Designing an antibody Fv against a Pseudomonas transcriptional regulator

The target is a Cro/Cl family transcriptional regulator from Pseudomonas: MSLHAYIKALDRAALDDLARRCQTTAGQLKQIAYGNRRANAGLAINLERETGGQVACEELRPDIDWAYLRQSNKDTRQ

The starting Fv, with its heavy (H:) and light (L:) chains each numbered sequentially, is: VH: QVQLVQSGAEVKKPGASVKVSCKAFGYTFTDYAMHWVRQAPGQGLEWVGWIIPDDGDTNYAQKFQGRVTMTRDTSISTAYMELSRLRSDDTAVYYCARPYPGENHIGIWGQGTMVTVSS VL: DIQMTQSPSSVSASVGDRVTIACRASESVNDDLNWYQQRPGKAPQLLIYAADKLQSGVPSRFSGSGSGTDFTLTINSLQPEDFATYYCQQTYDESITFGGGTKLEIK

All structures and outcomes here come from comparing computed models of the complex, and none is measured.

Round 1 makes the substitution H:Y100→R in CDR-H3. Put simply, the binder is predicted to stick more tightly. Neither the tyrosine nor the arginine keeps a steady contact with the target, so the contacts do not explain the gain. The variant becomes the parent, the best design so far and the one the next round builds on.

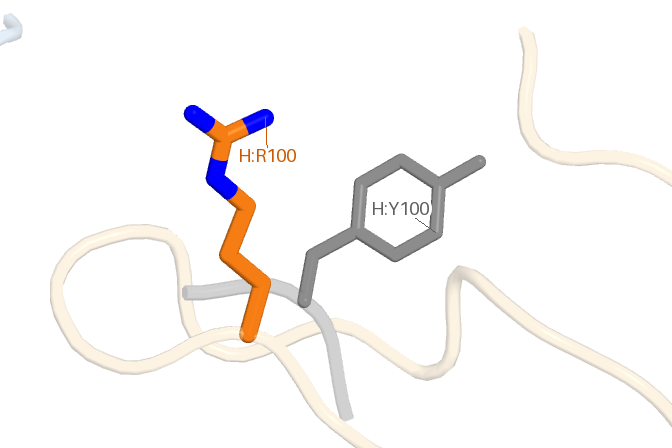
H:Y100→R, with the old side chain gray and the new one orange; target residues, blue in these close-ups, are too distant to appear here. Throughout, dashed lines are the polar contacts of just the one model drawn; the discussion ignores those that don't recur across predictions.

Round 2 tries H:D55→E in CDR-H2. Under this substitution, the predicted affinity moves downward, and the parent stays. Both acids form a salt bridge with the target's K30 (target residues carry no prefix), but over in CDR-H3, H:P101 stops resting against G35. Since the charge is unchanged, glutamate's extra methylene may simply fit this site less well.

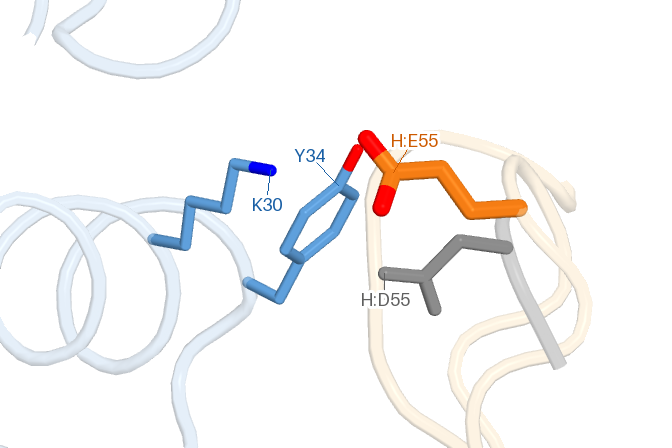
H:D55→E beside target residues K30 and Y34.

Round 3 tests H:Y32→R in CDR-H1. The computed verdict is an equivalent binder, so the parent is kept. Either side chain only grazes Y34, which may be why such different chemistry is tolerated. The contact between H:P101 and G35 disappears here too, suggesting that its loss alone does not account for round 2.

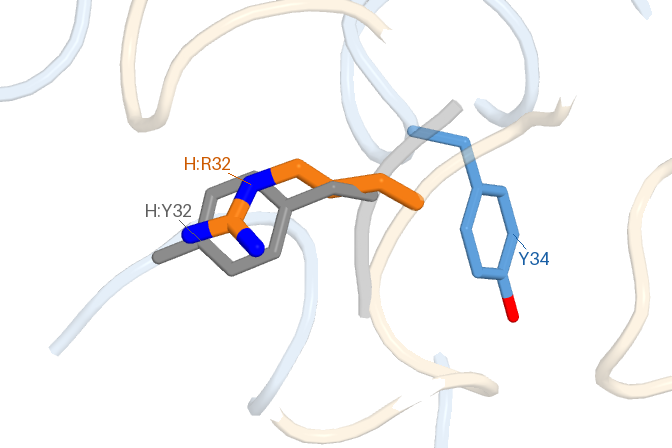
H:Y32→R beside target residue Y34.

Round 4 introduces H:P101→H in CDR-H3. The modelled binder holds the target less tightly, and proline stays. Proline lies against G35, whereas histidine finds no lasting partner. Because that contact seemed dispensable in round 3, the cost may come from changing the loop's shape, which a proline ring restricts, or from accommodating a bulkier residue.

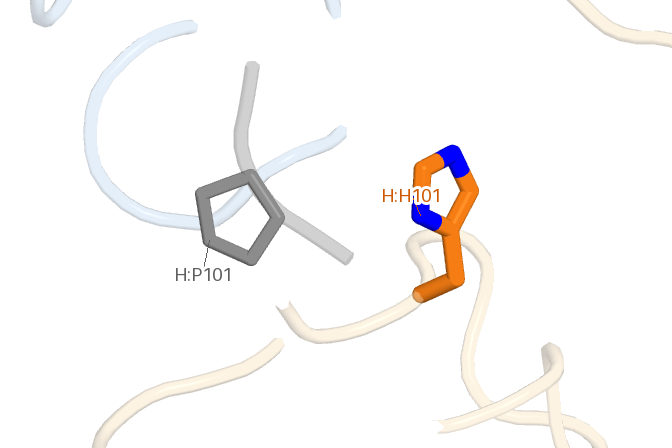
H:P101→H, with the old binder laid onto the new pose and no target residue near enough to draw.

Round 5 makes H:A33→N in CDR-H1. Predicted affinity falls, and the substitution is dropped. The alanine sits against Y34, and their backbones share a hydrogen bond. The variant cannot be placed on the target with confidence, so its contacts are unknown. A reasonable inference is that backbones this close leave little room for a larger, polar side chain.

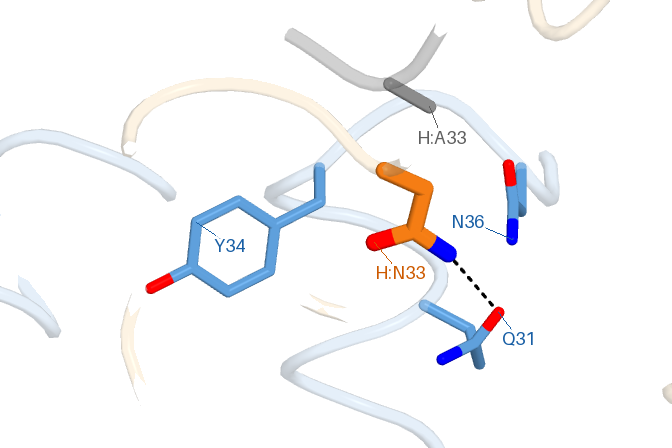
H:A33→N with target residues Q31, Y34 and N36.

Round 6 tries H:D57→S in CDR-H2. The predicted verdict is a severely impaired binder, and the parent stands. Like H:D55, this aspartate forms a salt bridge with K30. The variant has no reliable pose, but a short, neutral serine cannot supply that charge pairing, which probably explains much of the loss.

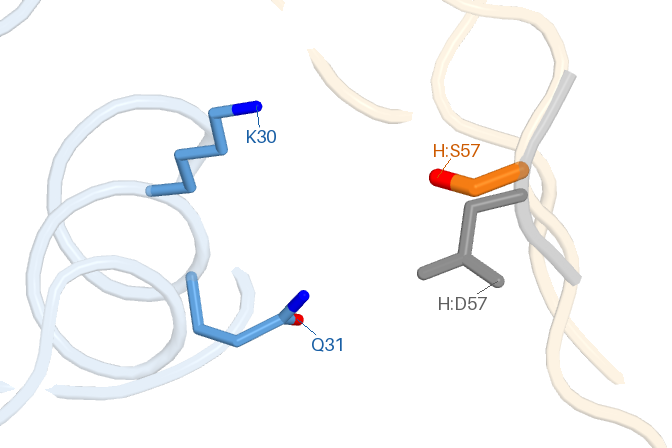
H:D57→S with target residues K30 and Q31.

Round 7 tests H:P99→I in CDR-H3. This binder is expected to stick less tightly and is set aside. Proline fits against G35, while isoleucine hardly reaches it. H:P101 also leaves G35, and H:N104 comes away from R37 and R38. The light chain picks up R37, through a salt bridge from L:D32 and packing from L:Y92, apparently without making up the difference. Changes spread along CDR-H3 suggest that this proline helps set the loop's shape.

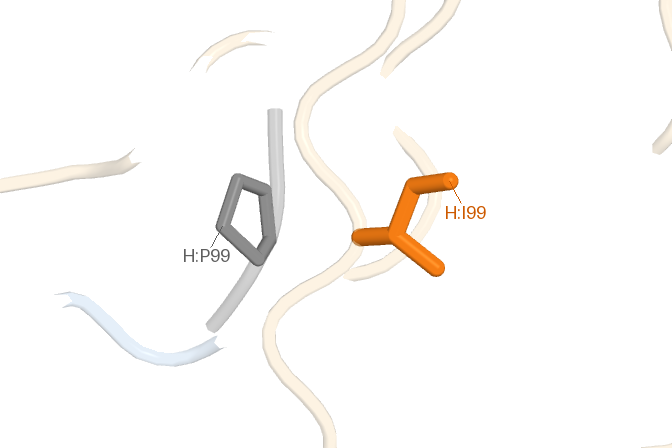
H:P99→I, with the old binder laid onto the new pose and no target residue in range.

Round 8 combines H:Y32→T, H:I52→V, H:N104→I and L:K53→R. Under these substitutions, computed affinity declines, and none is kept. In the parent, H:Y32 skims Y34, H:I52 lies against K30 and Y34, H:N104 against R37 and R38, and L:K53 against D63. The variant's placement is too uncertain to say what replaces these contacts. Valine offers less packing surface at H:52, and isoleucine at H:104 puts a nonpolar group beside arginines, but no single substitution can be blamed.

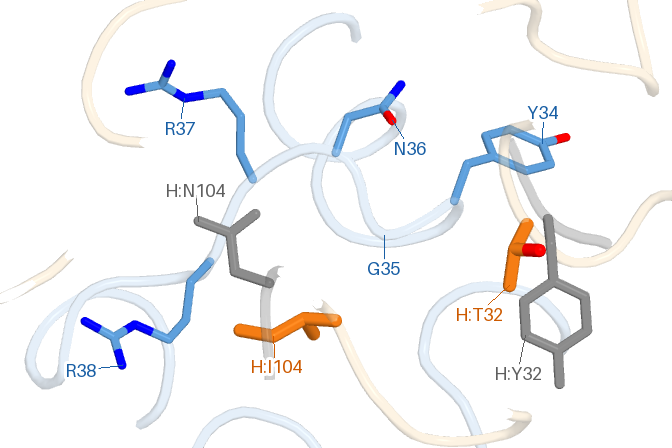
H:N104→I and H:Y32→T, laid onto the parent's pose, with target residues Y34 through R38.

Round 9 pairs H:D57→E in CDR-H2 with H:G102→N in CDR-H3. The modelled verdict is an improved binder, which becomes the parent. Glutamate preserves the salt bridge to K30, consistent with a need for negative charge at H:57. The glycine only brushes R38, E59, L60 and P62, whereas the asparagine settles against L60 and makes a backbone-to-backbone hydrogen bond with I32. H:P101 meanwhile loses its packing against G35. The closer engagement at H:102 is an attractive explanation, but the substitutions arrive together and the credit cannot be divided.

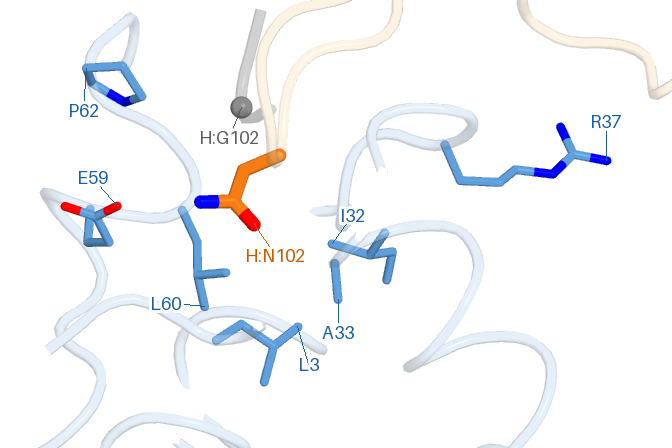
H:G102→N among target residues including I32, E59, L60 and P62.

Round 10 joins H:N102→W with L:D93→Y in CDR-L3. The binder is predicted to stick about as before, so neither is adopted. Tryptophan trades the asparagine's contacts with I32 and L60 for packing against P62 and D63, while either residue at L:93 only skirts R37. Elsewhere, H:D31 gains a hydrogen bond to the target's histidine H4, and H:A33 loses its packing with Y34. These gains and losses may roughly cancel.

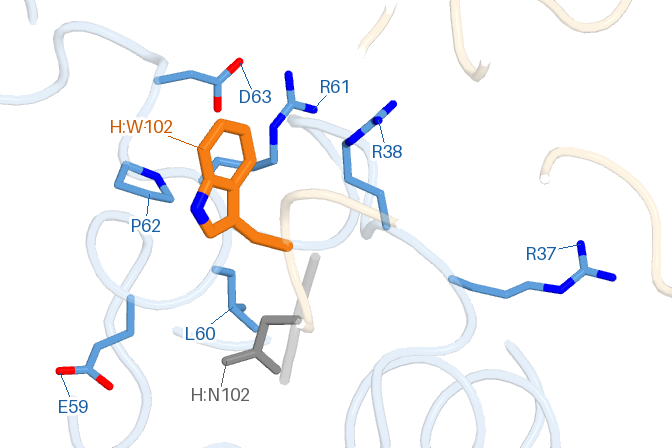
H:N102→W with target residues R37, R38 and E59 through D63.

Round 11 makes H:W50→Y in CDR-H2. Expected affinity moves downward, and tryptophan stays. Its broad ring covers Q31 and N36, whereas tyrosine offers a hydrogen bond to Q31 in place of that packing. H:N102 switches its hydrogen bond from the backbone of I32 to that of E59, H:A33 stops packing against Y34, and H:D31 bonds to the target's H4. The new polar contacts seem a poor exchange for the larger aromatic surface.

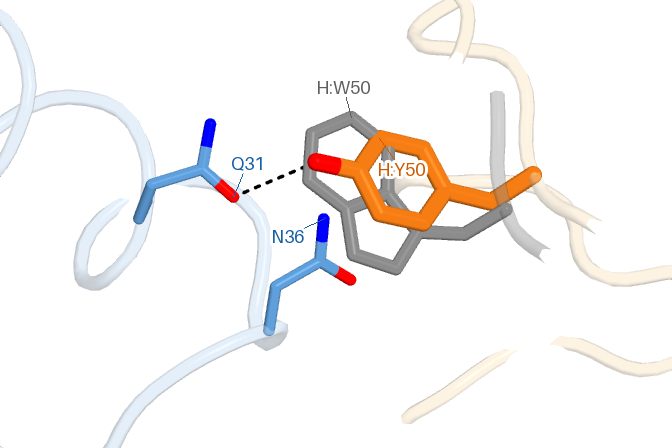
H:W50→Y with target residues Q31 and N36.

Round 12 tries L:D31→W in CDR-L1. The prediction is a greatly impaired binder, and the parent is unchanged. The aspartate forms salt bridges with R38 and R61, despite lying near the like-charged D63. No dependable pose emerges for the variant. Removing an acid from beside these arginines, adding a bulky ring, or both could be responsible.

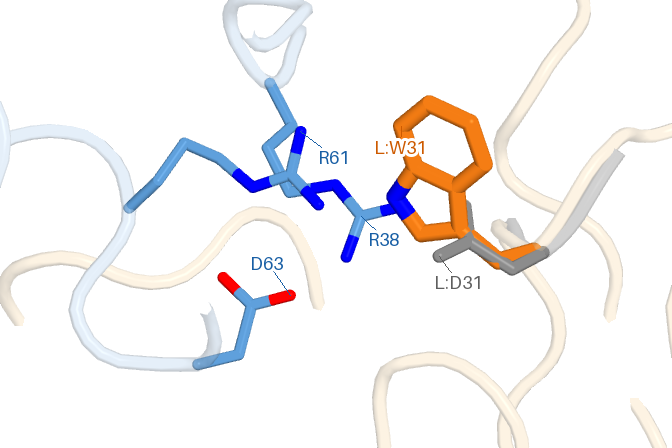
L:D31→W, laid onto the parent's pose, with target residues R38, R61 and D63.

Round 13 brings together H:Y32→R, H:E103→Q, L:Y92→H and L:S95→P. Together they make the binder stick more tightly in the prediction, and all pass into the new parent. In CDR-H3, the glutamate has only glancing contact with G35, R37 and P62, while glutamine hydrogen bonds to the backbone of L60 and rests on P62. An amide can donate a hydrogen bond to a backbone carbonyl, which a charged carboxylate cannot. H:N102 also gains a hydrogen bond to the backbone of E59, and H:I52 comes off K30.

The other sites reveal less. H:R32 still just grazes Y34, and that substitution alone was neutral in round 3. In CDR-L3, L:92 loses a faint contact with R37, and L:95 has no steady partner before or after. The contacts point toward H:Q103, though this round does not isolate it.

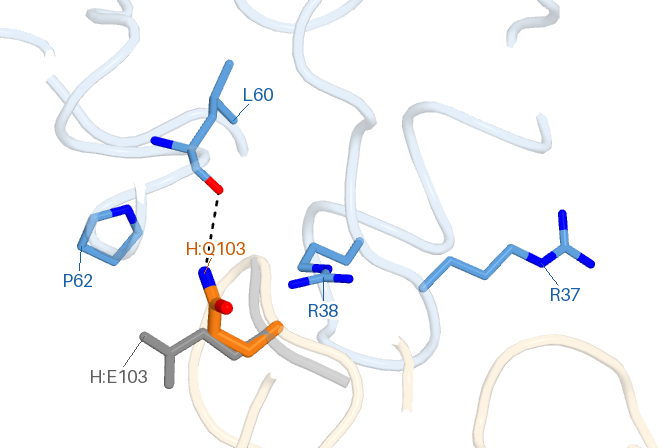
H:E103→Q with target residues R37, R38, L60 and P62.

Round 14 tests H:G107→D in CDR-H3. Under this substitution, modelled affinity rises, and the variant becomes the parent. Neither residue engages the target steadily. Elsewhere, H:E57 gains a hydrogen bond to Q31, H:Q103 shifts its packing from P62 to R38, and H:N104 releases R38. The benefit may be indirect, through loop position or overall charge, but the contacts do not settle it.

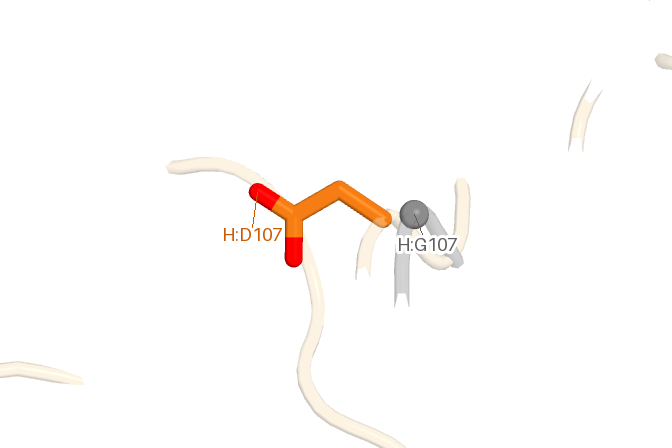
H:G107→D, with no target residue close enough to draw.

Round 15 makes L:I96→L in CDR-L3. The computed result is an equivalent binder, and isoleucine stays. Neither isomer holds a contact with the target, so this conservative exchange plausibly has little to disturb.

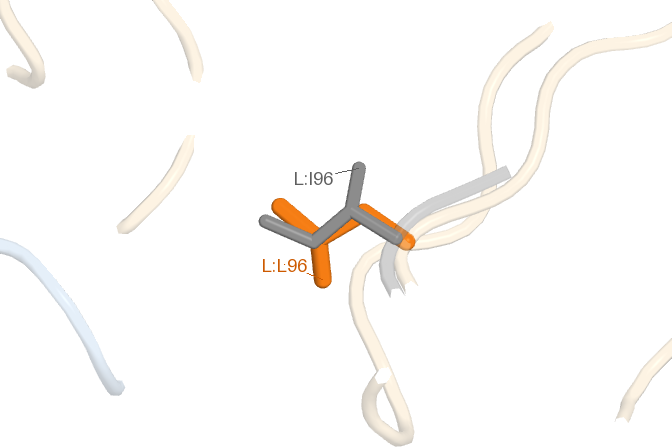
L:I96→L, with no target residue in range.

Round 16 combines H:D31→G, H:R32→L, H:P101→V and L:D31→S. The binder is predicted to stick far less tightly, and the whole set is discarded. H:D31 packs against the target's H4, whereas glycine only brushes H4, A33 and Y34. H:32 remains marginal, and H:101 exchanges light touches on I32, A33 and G35 for one on S2. Serine at L:31 barely reaches R38, and the salt bridge there is gone.

Other contacts rearrange as well. H:N102 gives up hydrogen bonds to the backbones of I32 and E59 and bonds to that of the target's leucine L3. H:Q103 picks up the E59 backbone and P62, and H:E57 loses its bond to Q31. As in round 12, a large predicted loss accompanies removal of the acid at L:31, although the other substitutions may contribute.

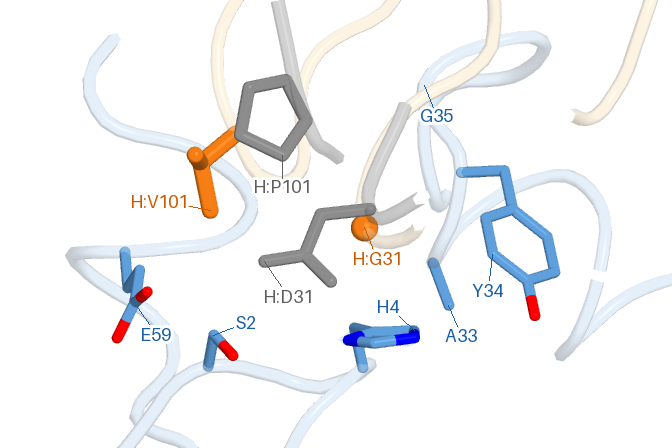
H:D31→G and H:P101→V with target residues S2, H4, A33, Y34, G35 and E59.

Round 17 tries L:T91→S in CDR-L3. Predicted affinity is essentially unmoved, and the parent is retained. Neither side chain has a stable target contact. H:N104 takes over from H:Q103 against R38, and H:E57 loses its hydrogen bond to Q31. Part of the rearrangement in round 14 is thus reversed at no evident cost, a reason to doubt that those contacts explain that gain.

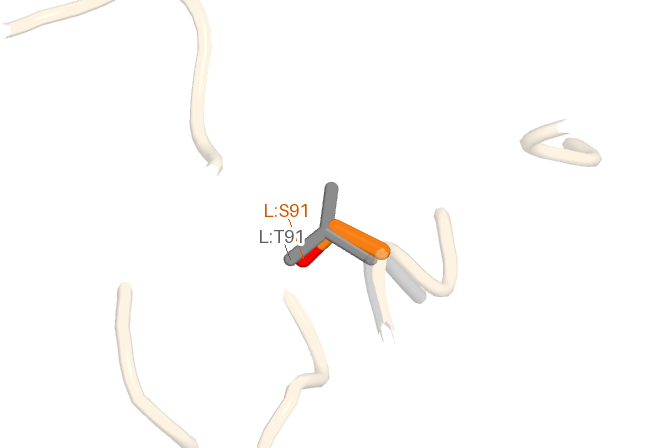
L:T91→S, with no target residue near enough to show.

The best design overall is the one from round 14. It carries H:Y32→R, H:D57→E, H:Y100→R, H:G102→N, H:E103→Q, H:G107→D, L:Y92→H and L:S95→P. Its interface is modelled with confidence, and it is predicted to bind far better than the starting Fv.

Its sequence is: VH: QVQLVQSGAEVKKPGASVKVSCKAFGYTFTDRAMHWVRQAPGQGLEWVGWIIPDDGETNYAQKFQGRVTMTRDTSISTAYMELSRLRSDDTAVYYCARPRPNQNHIDIWGQGTMVTVSS VL: DIQMTQSPSSVSASVGDRVTIACRASESVNDDLNWYQQRPGKAPQLLIYAADKLQSGVPSRFSGSGSGTDFTLTINSLQPEDFATYYCQQTHDEPITFGGGTKLEIK

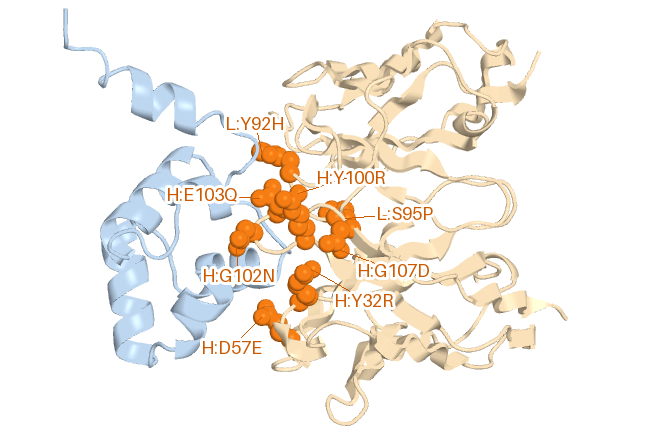
The whole final complex, with the target pale blue, the binder pale orange and side chains that differ from the start as orange spheres.

Against this target, the predictions favor acids facing the basic side chains: H:D54 at K8, H:D55 and H:E57 at K30, and L:D31 and L:D32 at R38. Every variant with a large predicted loss lacks the acid at H:57 or L:31. Length can matter too, since either acid serves at H:57 while H:55 does better with aspartate.

Around Q31 and Y34 through N36, the models favor a close fit, with a small alanine at H:33, a broad tryptophan at H:50 and proline at H:99, along with the nearby proline at H:101. H:H35 hydrogen bonds to N36, H:I52 rests on Y34 and H:N104 on R37, though none is varied alone. Neutral amides at H:102 and H:103 reach the target's backbone around I32, E59 and L60. Each arrives in an improved combination, and H:102 also accepts tryptophan in one pairing.

The predictions argue against neutralizing the acids that face K30 and R38, enlarging H:A33, shrinking H:W50 or replacing the CDR-H3 prolines. They leave more freedom at H:32, L:91 and L:96, and they favor arginine at H:100 and aspartate at H:107, even though neither holds a steady contact with the target.